A binder at this site on the bacterial UPF0102 protein OP8BY_2147 faced a mixed chemical problem: it had to cover aromatic and aliphatic side chains on a helix and its neighbouring loops, while accommodating the acids and lysines scattered among them.

Target sequence: MEKDKVGSLPFGRWGEDIAAEYLEKKGFRILDRHFQFHHTEIDLVAHDGQYLVFIEVKTRSSGDFGCPEEAITERKKAHLRRAAEGYLYLNQLNNIDCRFDVISILFSDGQPPAIEHLVNAFE

Starting nanobody: EVQLVESGGGLVQPGGSLTLSCAASGFTFSEAALAWYRQAPGKKRELVAGITTSGGTGYMDSVKGRFTISRDNAKNSVYLQMNSLRAEDTAVYYCAAYVGPYWDETYWGQGTLVTVSS

Here is the predicted structure of the unmutated complex.
């Protein structure tokens, strides 16, 4: 697994912090950041009411038009599911409602960050 | 009334250092995310560095390791420490604040000029 893929994006961990603060303002409670399980990772883990939510954060700059990974690949989905199973196992969580969300952040010149929150982006 | 006032710009030689300051008023500073942008002549304004309410920071690649953003909530101020300055860092630098429940309000300073030249 190439862990540096996230680190090669503009503003790296800052995007995760922006997403976390955005979610907190929406009433989410952030439980973990950059949770790692073997060779997989989850950017954010949070509660939204009864749901335990696993969140992928995608950051882009204005020069990244037409990124091929606009949709989450099946390989990435499998990695996220594995990390989520690891989280549930390590925290002894059973019979809990879970979902996967995506936060997409576009940093463009002269404008606020454009944040899109895709609730329940995949199963 | 919201105000962001930048200071600390000026003329500096390559390899030199400057500290930019931005004094804020008119909003709850501790609840805002803050950023520095710059605009070189003939170029689009670009995000240079940002800092969240929790202190998480991010930098554009060309300044990483040379610039440091920080905030002082007691003084309602955000700073940009610029070291190892290069000619390409010449620009008008702007302070920005993202305010509101979803950072849907943006406030800008008037800008402070940084010139890196021999």
């Amino acid at each position: 697994m190439e862990k540096d893929k996230v680190g090669s994006l503009p503003f790296g961990r800052w995007g995760e912090d922006i997403a976390a603060e955005y979610l907190e303002k929406k009433g989410f409670r952030i439980l973990d950041r950059h949770f790692q399980f073997h060779h997989t990772e989850i950017d954010l883990v949070a509660h939204d009411g009864q749901y335990l939510v696993f969140i992928e954060v995608k950051t882009r700059s204005s020069g990244d038009f037409g990124c091929p990974e606009e949709a989450i690949t099946e390989r990435k989905k499998a990695h996220l599911r594995r990390a989520a199973e690891g989280y549930l196992y390590l925290n002894q969580l059973n019979n809990i409602d879970c979902r996967f969300d995506v936060i997409s952040i576009l940093f463009s010149d002269g404008q606020p960050p454009a944040i899109e929150h895709l609730v329940n982006a995949f199963e | 009334e919201v105000q962001l006032v930048e200071s600390g710009g000026g003329l500096v030689q390559p390899g030199g250092s400057l500290t930019l300051s931005c004094a804020a008023s008119g909003f709850t500073f501790s609840e805002a995310a803050l950023a520095w942008y710059r605009q070189a002549p003939g170029k689009k304004r670009e995000l240079v560095a940002g800092i969240t309410t929790s202190g998480g920071t991010g930098y554009m690649d060309s300044v990483k390791g040379r610039f440091t953003i920080s905030r002082d909530n007691a003084k309602n101020s955000v700073y940009l420490q610029m070291n190892s300055l290069r000619a390409e860092d010449t620009a008008v630098y702007y302070c920005a604040a993202y305010v509101g429940p979803y950072w849907d309000e943006t406030y800008w300073g008037q800008g402070t000029l940084v010139t890196v030249s021999s």

Numbering is sequential along each chain and follows no antibody scheme. At the start, the nanobody's CDR2 gathered around target Glu21, its CDR3 spanned the helix and the loop carrying Pro112 and Pro113, and its framework reached both that loop and target Phe11, Trp14 and Phe107. Each variant made one or more swaps in the current lead, the best nanobody up to that point. All structures and outcomes here are computed predictions, untested by experiment.

## Position 33

Changing alanine 33 to isoleucine was predicted to be highly beneficial, and this variant became the current lead. The alanine, in CDR1, had made no consistent contact, whereas isoleucine reached target Trp14 and Ile18, probably filling a hydrophobic gap. Nearby, binder Gly56 gained a backbone hydrogen bond to Trp14, while binder Leu47 lost touch with that tryptophan.

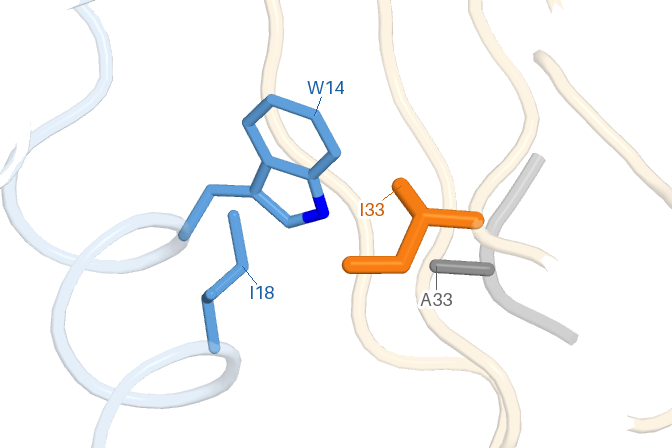
Alanine 33 to isoleucine beside target Trp14 and Ile18, with the old side chain gray, the new one orange and target residues blue. In every panel, a dashed line is a polar contact in that particular model; a bond that most other predictions lack is treated as absent in the text.

## Position 58

Swapping glycine 58 to glutamate was predicted to weaken binding greatly. This CDR2 glycine had only grazed target Phe11 and Trp14. The variant could not be placed reliably, but a carboxylate would plausibly be costly so close to two aromatic rings.

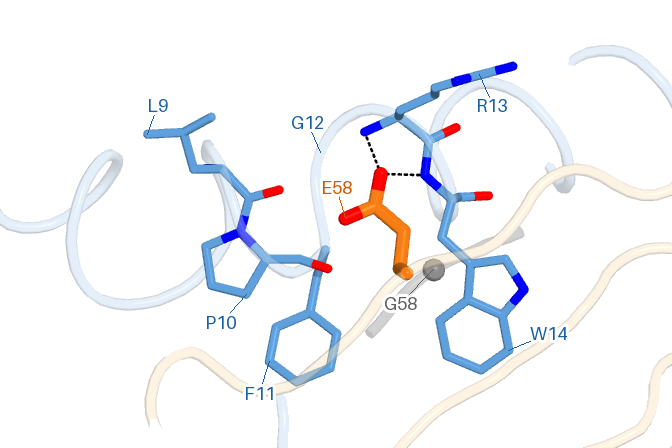
Glycine 58 to glutamate, with the target stretch from Leu9 to Trp14.

## Positions 50, 58 and 59

Together, glycine 50 to arginine, glycine 58 to serine and tyrosine 59 to tryptophan were predicted to be strongly deleterious. In the current lead, these CDR2 residues had made only glancing contact around target Phe11 and Trp14. No dependable pose emerged, so crowding remained a guess, and no single swap could be blamed.

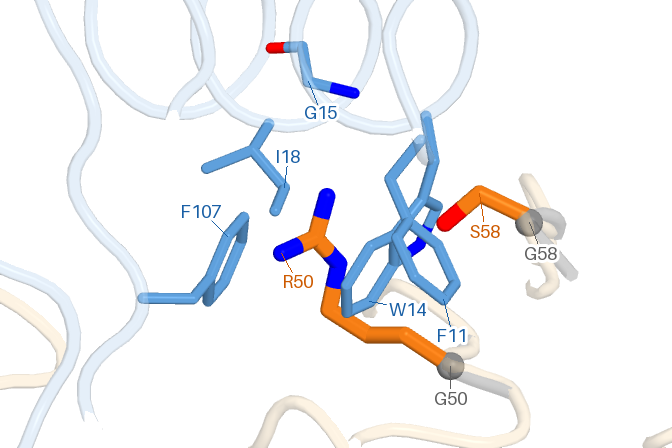
Glycine 50 to arginine and glycine 58 to serine, laid onto the earlier pose near target Phe11, Trp14 and Phe107.

## Positions 50, 52 and 103

Predicted binding fell sharply with glycine 50 to arginine, threonine 52 to arginine and tryptophan 103 to tyrosine. Binder Thr52 had hydrogen-bonded to target Glu21, and Trp103 in CDR3 had covered target Ile18, Glu21, Tyr22, Lys25 and Ile115. Two long arginines may have overfilled the space by target Trp14, though the complex was too uncertain to show this.

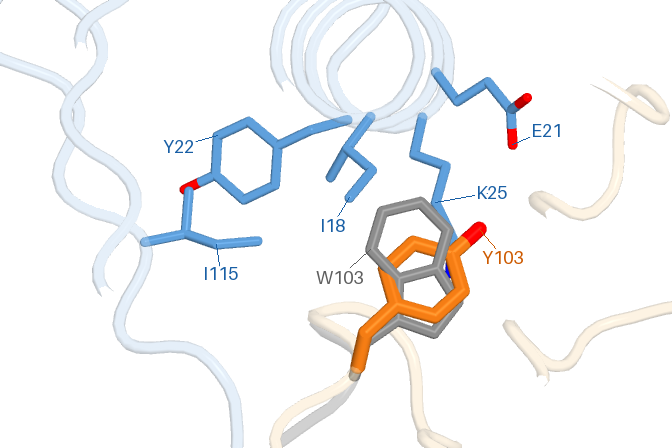
Tryptophan 103 to tyrosine, superimposed on the earlier pose with target Ile18, Glu21, Tyr22, Lys25 and Ile115.

## Position 50

On its own, glycine 50 to valine was predicted to be severely deleterious. The glycine had just brushed target Trp14, and with valine no trustworthy arrangement was found. Since a small hydrophobic group was enough to do this, the absence of a side chain probably left room for the target's indole ring.

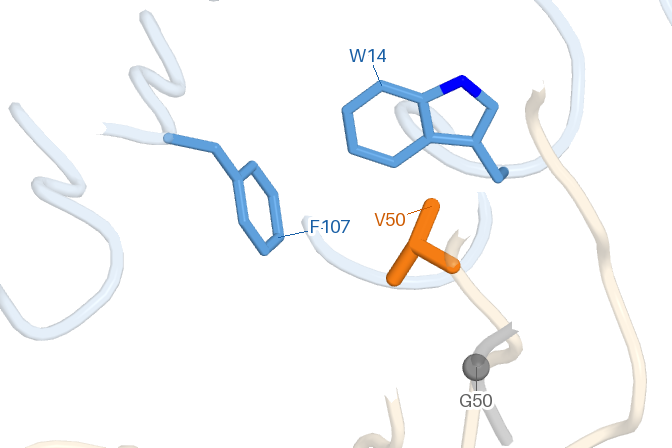
Glycine 50 to valine next to target Trp14 and Phe107.

## Position 54

The swap of serine 54 to lysine was predicted to strengthen binding and was carried forward. This CDR2 position gave up its side-chain hydrogen bond to target Glu21 but kept the backbone one. The lysine lay against Glu21 and formed a salt bridge with target Glu24, so its length and charge seemed to suit this acidic part of the helix.

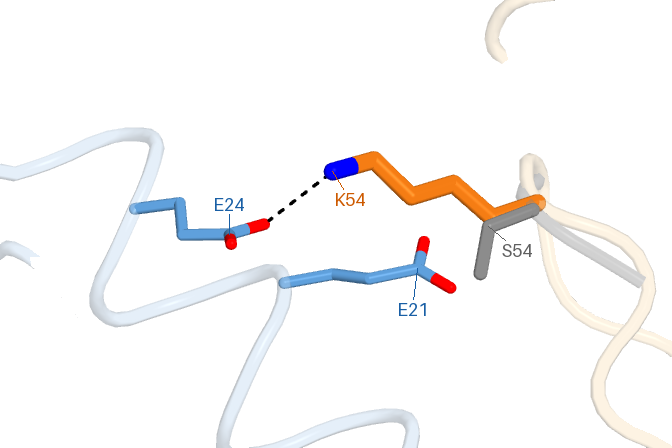
Serine 54 to lysine with target Glu21 and Glu24.

## Positions 102, 103 and 106

A CDR3 variant combining tyrosine 102 to aspartate, tryptophan 103 to phenylalanine and threonine 106 to methionine was predicted to be beneficial and became the current lead. Asp102 stayed against target Tyr22 and added a salt bridge to Lys26. The smaller Phe103 retained target Glu21 and Lys25 but lost Ile18 and Tyr22, while Met106 touched target Gln111 as well as Pro112. The new charge pair and wider loop contact may have outweighed the losses, but their contributions were not separated.

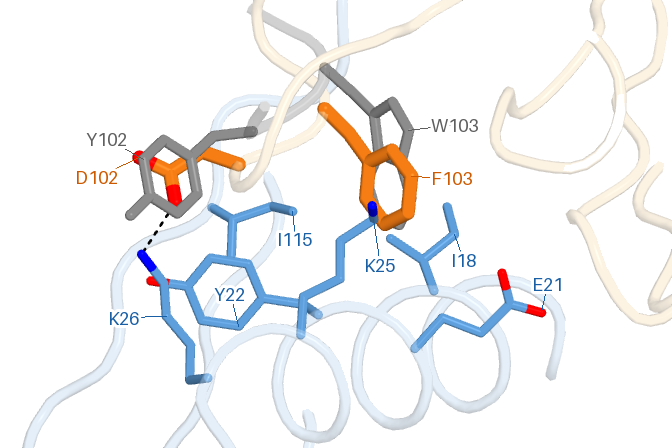
Tryptophan 103 to phenylalanine and tyrosine 102 to aspartate, with target residues including Glu21, Tyr22, Lys25 and Lys26.

## Position 52

Changing threonine 52 to asparagine was predicted to weaken binding substantially. The threonine had nestled among target Trp14, Asp17 and Ile18 while hydrogen-bonding to Glu21. Asparagine gave no reliable pose; although it too can donate hydrogen bonds, it presumably lacked the compact shape and methyl group suited to this spot.

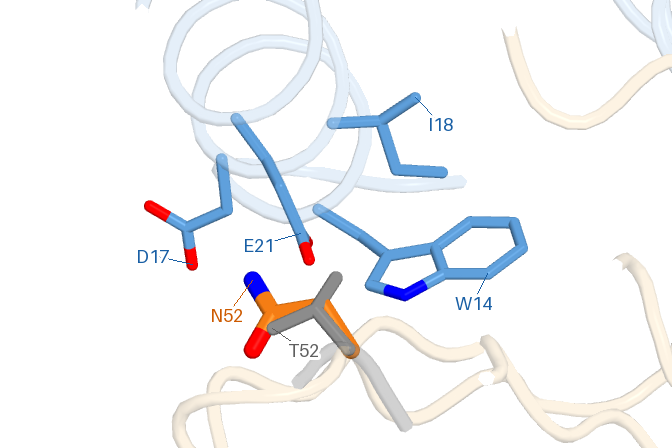
Threonine 52 to asparagine among target Trp14, Asp17, Ile18 and Glu21.

## Positions 50, 54 and 103

The combination of glycine 50 to tyrosine, lysine 54 to arginine and phenylalanine 103 to glutamine was predicted to be very deleterious. Its contacts could not be assigned with confidence. Arginine preserved the positive charge, while glutamine removed the ring that had rested on target Glu21 and Lys25. Given the valine result, bulk at position 50 could have sufficed to explain the loss.

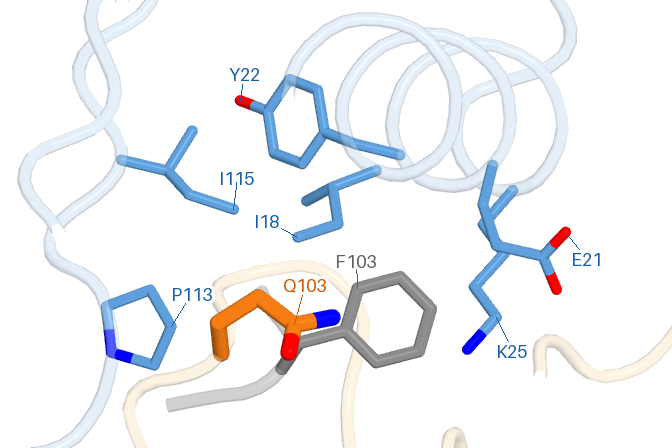
Phenylalanine 103 to glutamine near target Ile18, Glu21, Tyr22 and Lys25.

## Position 56

Swapping glycine 56 to alanine was predicted to be neutral, so the current lead kept its glycine. The backbone hydrogen bond from this CDR2 residue to target Trp14 survived, and alanine also met target Asp17. There was apparently room for a methyl group, but little to gain from it beside an acid.

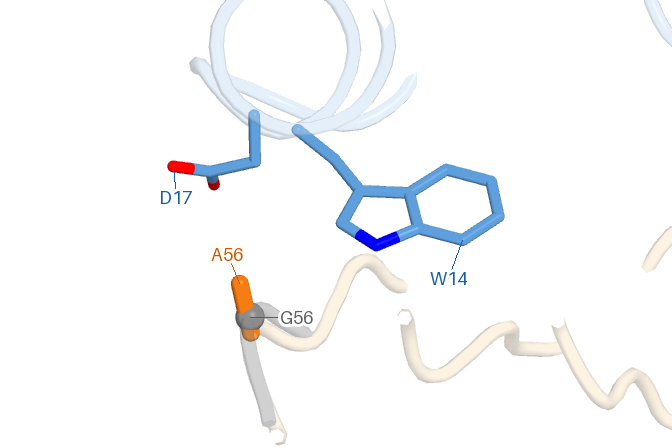
Glycine 56 to alanine with target Trp14 and Asp17.

## Positions 57, 59 and 103

Weaker binding was predicted for threonine 57 to arginine, tyrosine 59 to serine and phenylalanine 103 to tyrosine together. The two CDR2 positions remained at the fringe of the interface. Tyr103 kept target Lys25, but both it and binder Thr53 lost their packing against target Glu21. A new backbone hydrogen bond from binder Gly100 to Lys25 apparently did not compensate, and the responsible swap remained unclear.

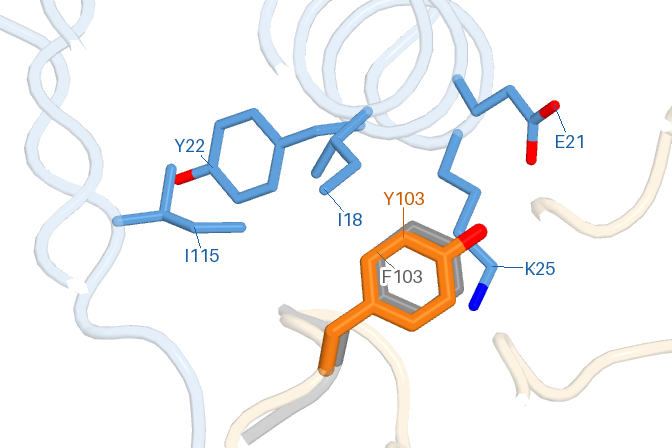
Phenylalanine 103 to tyrosine beside target Ile18, Glu21, Tyr22, Lys25 and Ile115.

## Position 52 revisited

The change of threonine 52 to isoleucine was predicted to be strongly deleterious. Isoleucine touched the same target residues, Trp14, Asp17, Ile18 and Glu21, but could not hydrogen-bond to the glutamate, and binder Lys54 no longer lay against that residue. This suggested that the threonine hydroxyl was needed to satisfy a partly covered carboxylate.

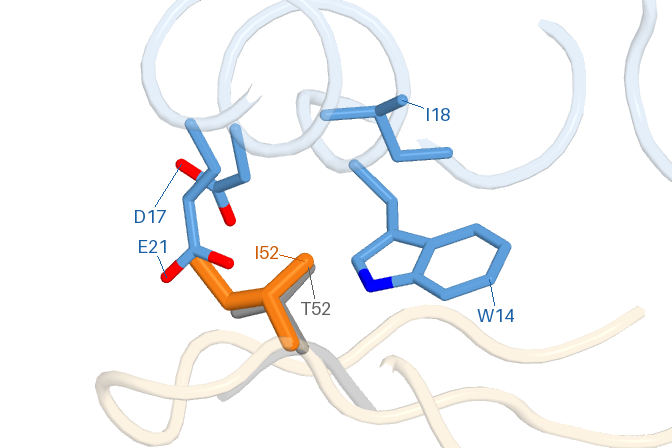
Threonine 52 to isoleucine with target Trp14, Asp17, Ile18 and Glu21.

## Position 58 revisited

Changing glycine 58 to leucine was predicted to weaken binding. Leucine made fuller contact with target Phe11 and Trp14, and binder Phe103 gained target Ile18 and Tyr22. However, binder Tyr37 lost its hydrogen bond to the target Gln111 backbone, Leu47 lost target Phe11, and Thr52 lost target Asp17. The added bulk seemed to shift the nanobody, so size may also have contributed to the glutamate result.

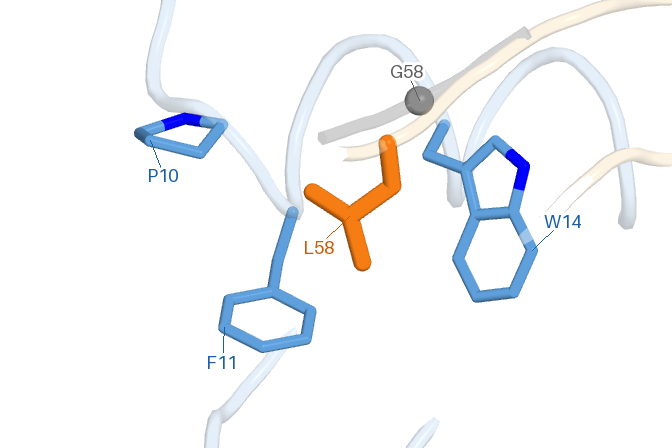
Glycine 58 to leucine beside target Pro10, Phe11 and Trp14.

## Positions 50, 59 and 102

With glycine 50 to isoleucine, tyrosine 59 to glutamine and aspartate 102 to lysine, binding was predicted to be far weaker. Ile50 pressed against target Trp14 and Phe107, while Gln59 only skimmed target Leu9 and Pro10. Binder Ile33, Tyr37 and Leu47 lost their respective interactions with target Trp14, Gln111 and Phe11, and Lys102 forfeited the salt bridge to target Lys26. Both wedging and charge reversal were plausible causes.

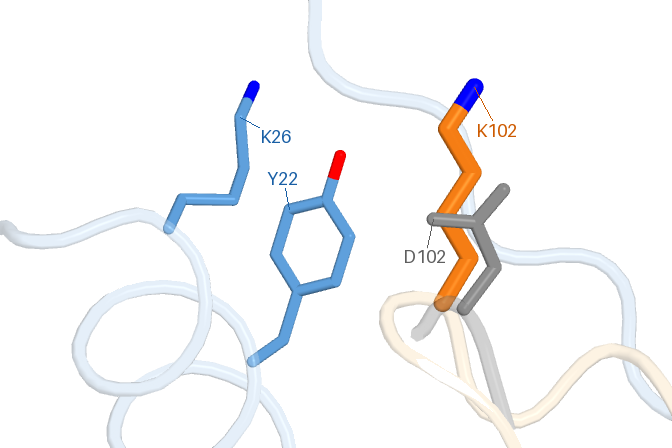
Aspartate 102 to lysine with target Tyr22 and Lys26.

## Positions 98, 101 and 106

Taken together, tyrosine 98 to leucine, proline 101 to glutamate and methionine 106 to threonine were predicted to be neutral, and the current lead stood. In CDR3, Leu98 kept only target Pro113, Thr106 kept only target Pro112, and position 101 stayed peripheral. Framework Arg45 replaced binder Trp108 against target Gly110 and hydrogen-bonded to its backbone, perhaps offsetting the reduced packing.

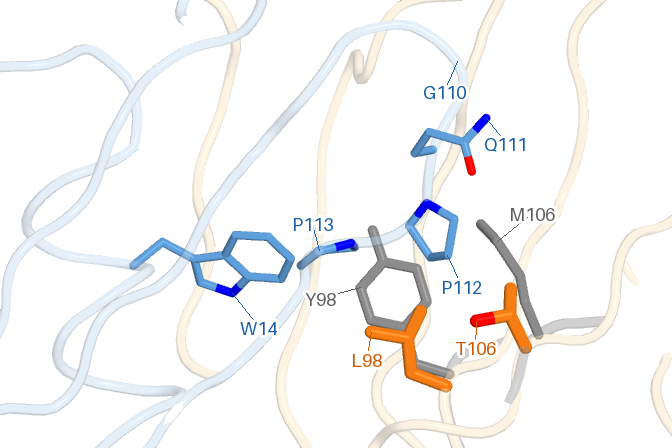
Tyrosine 98 to leucine and methionine 106 to threonine along the target loop from Gly110 to Pro113.

## What the predictions favored

The best design carried alanine 33 to isoleucine, serine 54 to lysine, tyrosine 102 to aspartate, tryptophan 103 to phenylalanine and threonine 106 to methionine. It was predicted to bind far better than the start, with a confidently modelled interface.

Final nanobody: EVQLVESGGGLVQPGGSLTLSCAASGFTFSEAILAWYRQAPGKKRELVAGITTKGGTGYMDSVKGRFTISRDNAKNSVYLQMNSLRAEDTAVYYCAAYVGPDFDEMYWGQGTLVTVSS

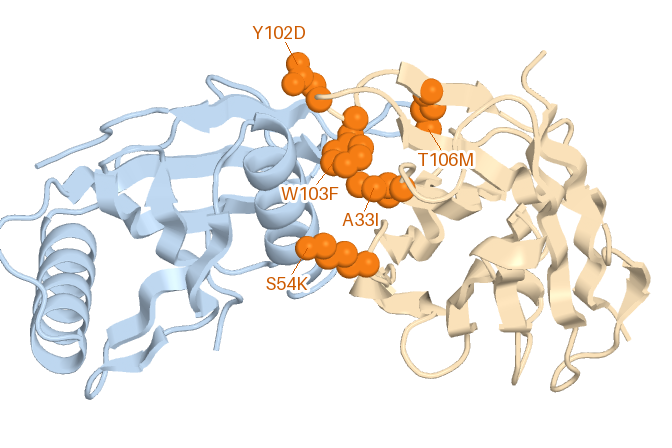
The final complex, with the target pale blue, the binder pale orange and side chains that differ from the start as orange spheres.

The predictions favored a binder with hydrophobic Ile33 against target Trp14 and Ile18, and the hydroxyls of Thr52 and Thr53 on target Glu21. They also favored complementary charges: Lys54 facing target Glu24 and, less certainly, Asp102 facing target Lys26, whose benefit appeared only alongside Phe103 and Met106. Framework Tyr37 and Leu47 supported the fit, while CDR3 packing against the target's proline loop appeared more adaptable.

The swaps to avoid were those that added bulk at binder Gly50 or Gly58, or sacrificed either the shape or the hydroxyl of Thr52. In these models, the target rewarded a binder that covered its hydrophobic patch and paired its charges while leaving room for Phe11 and Trp14.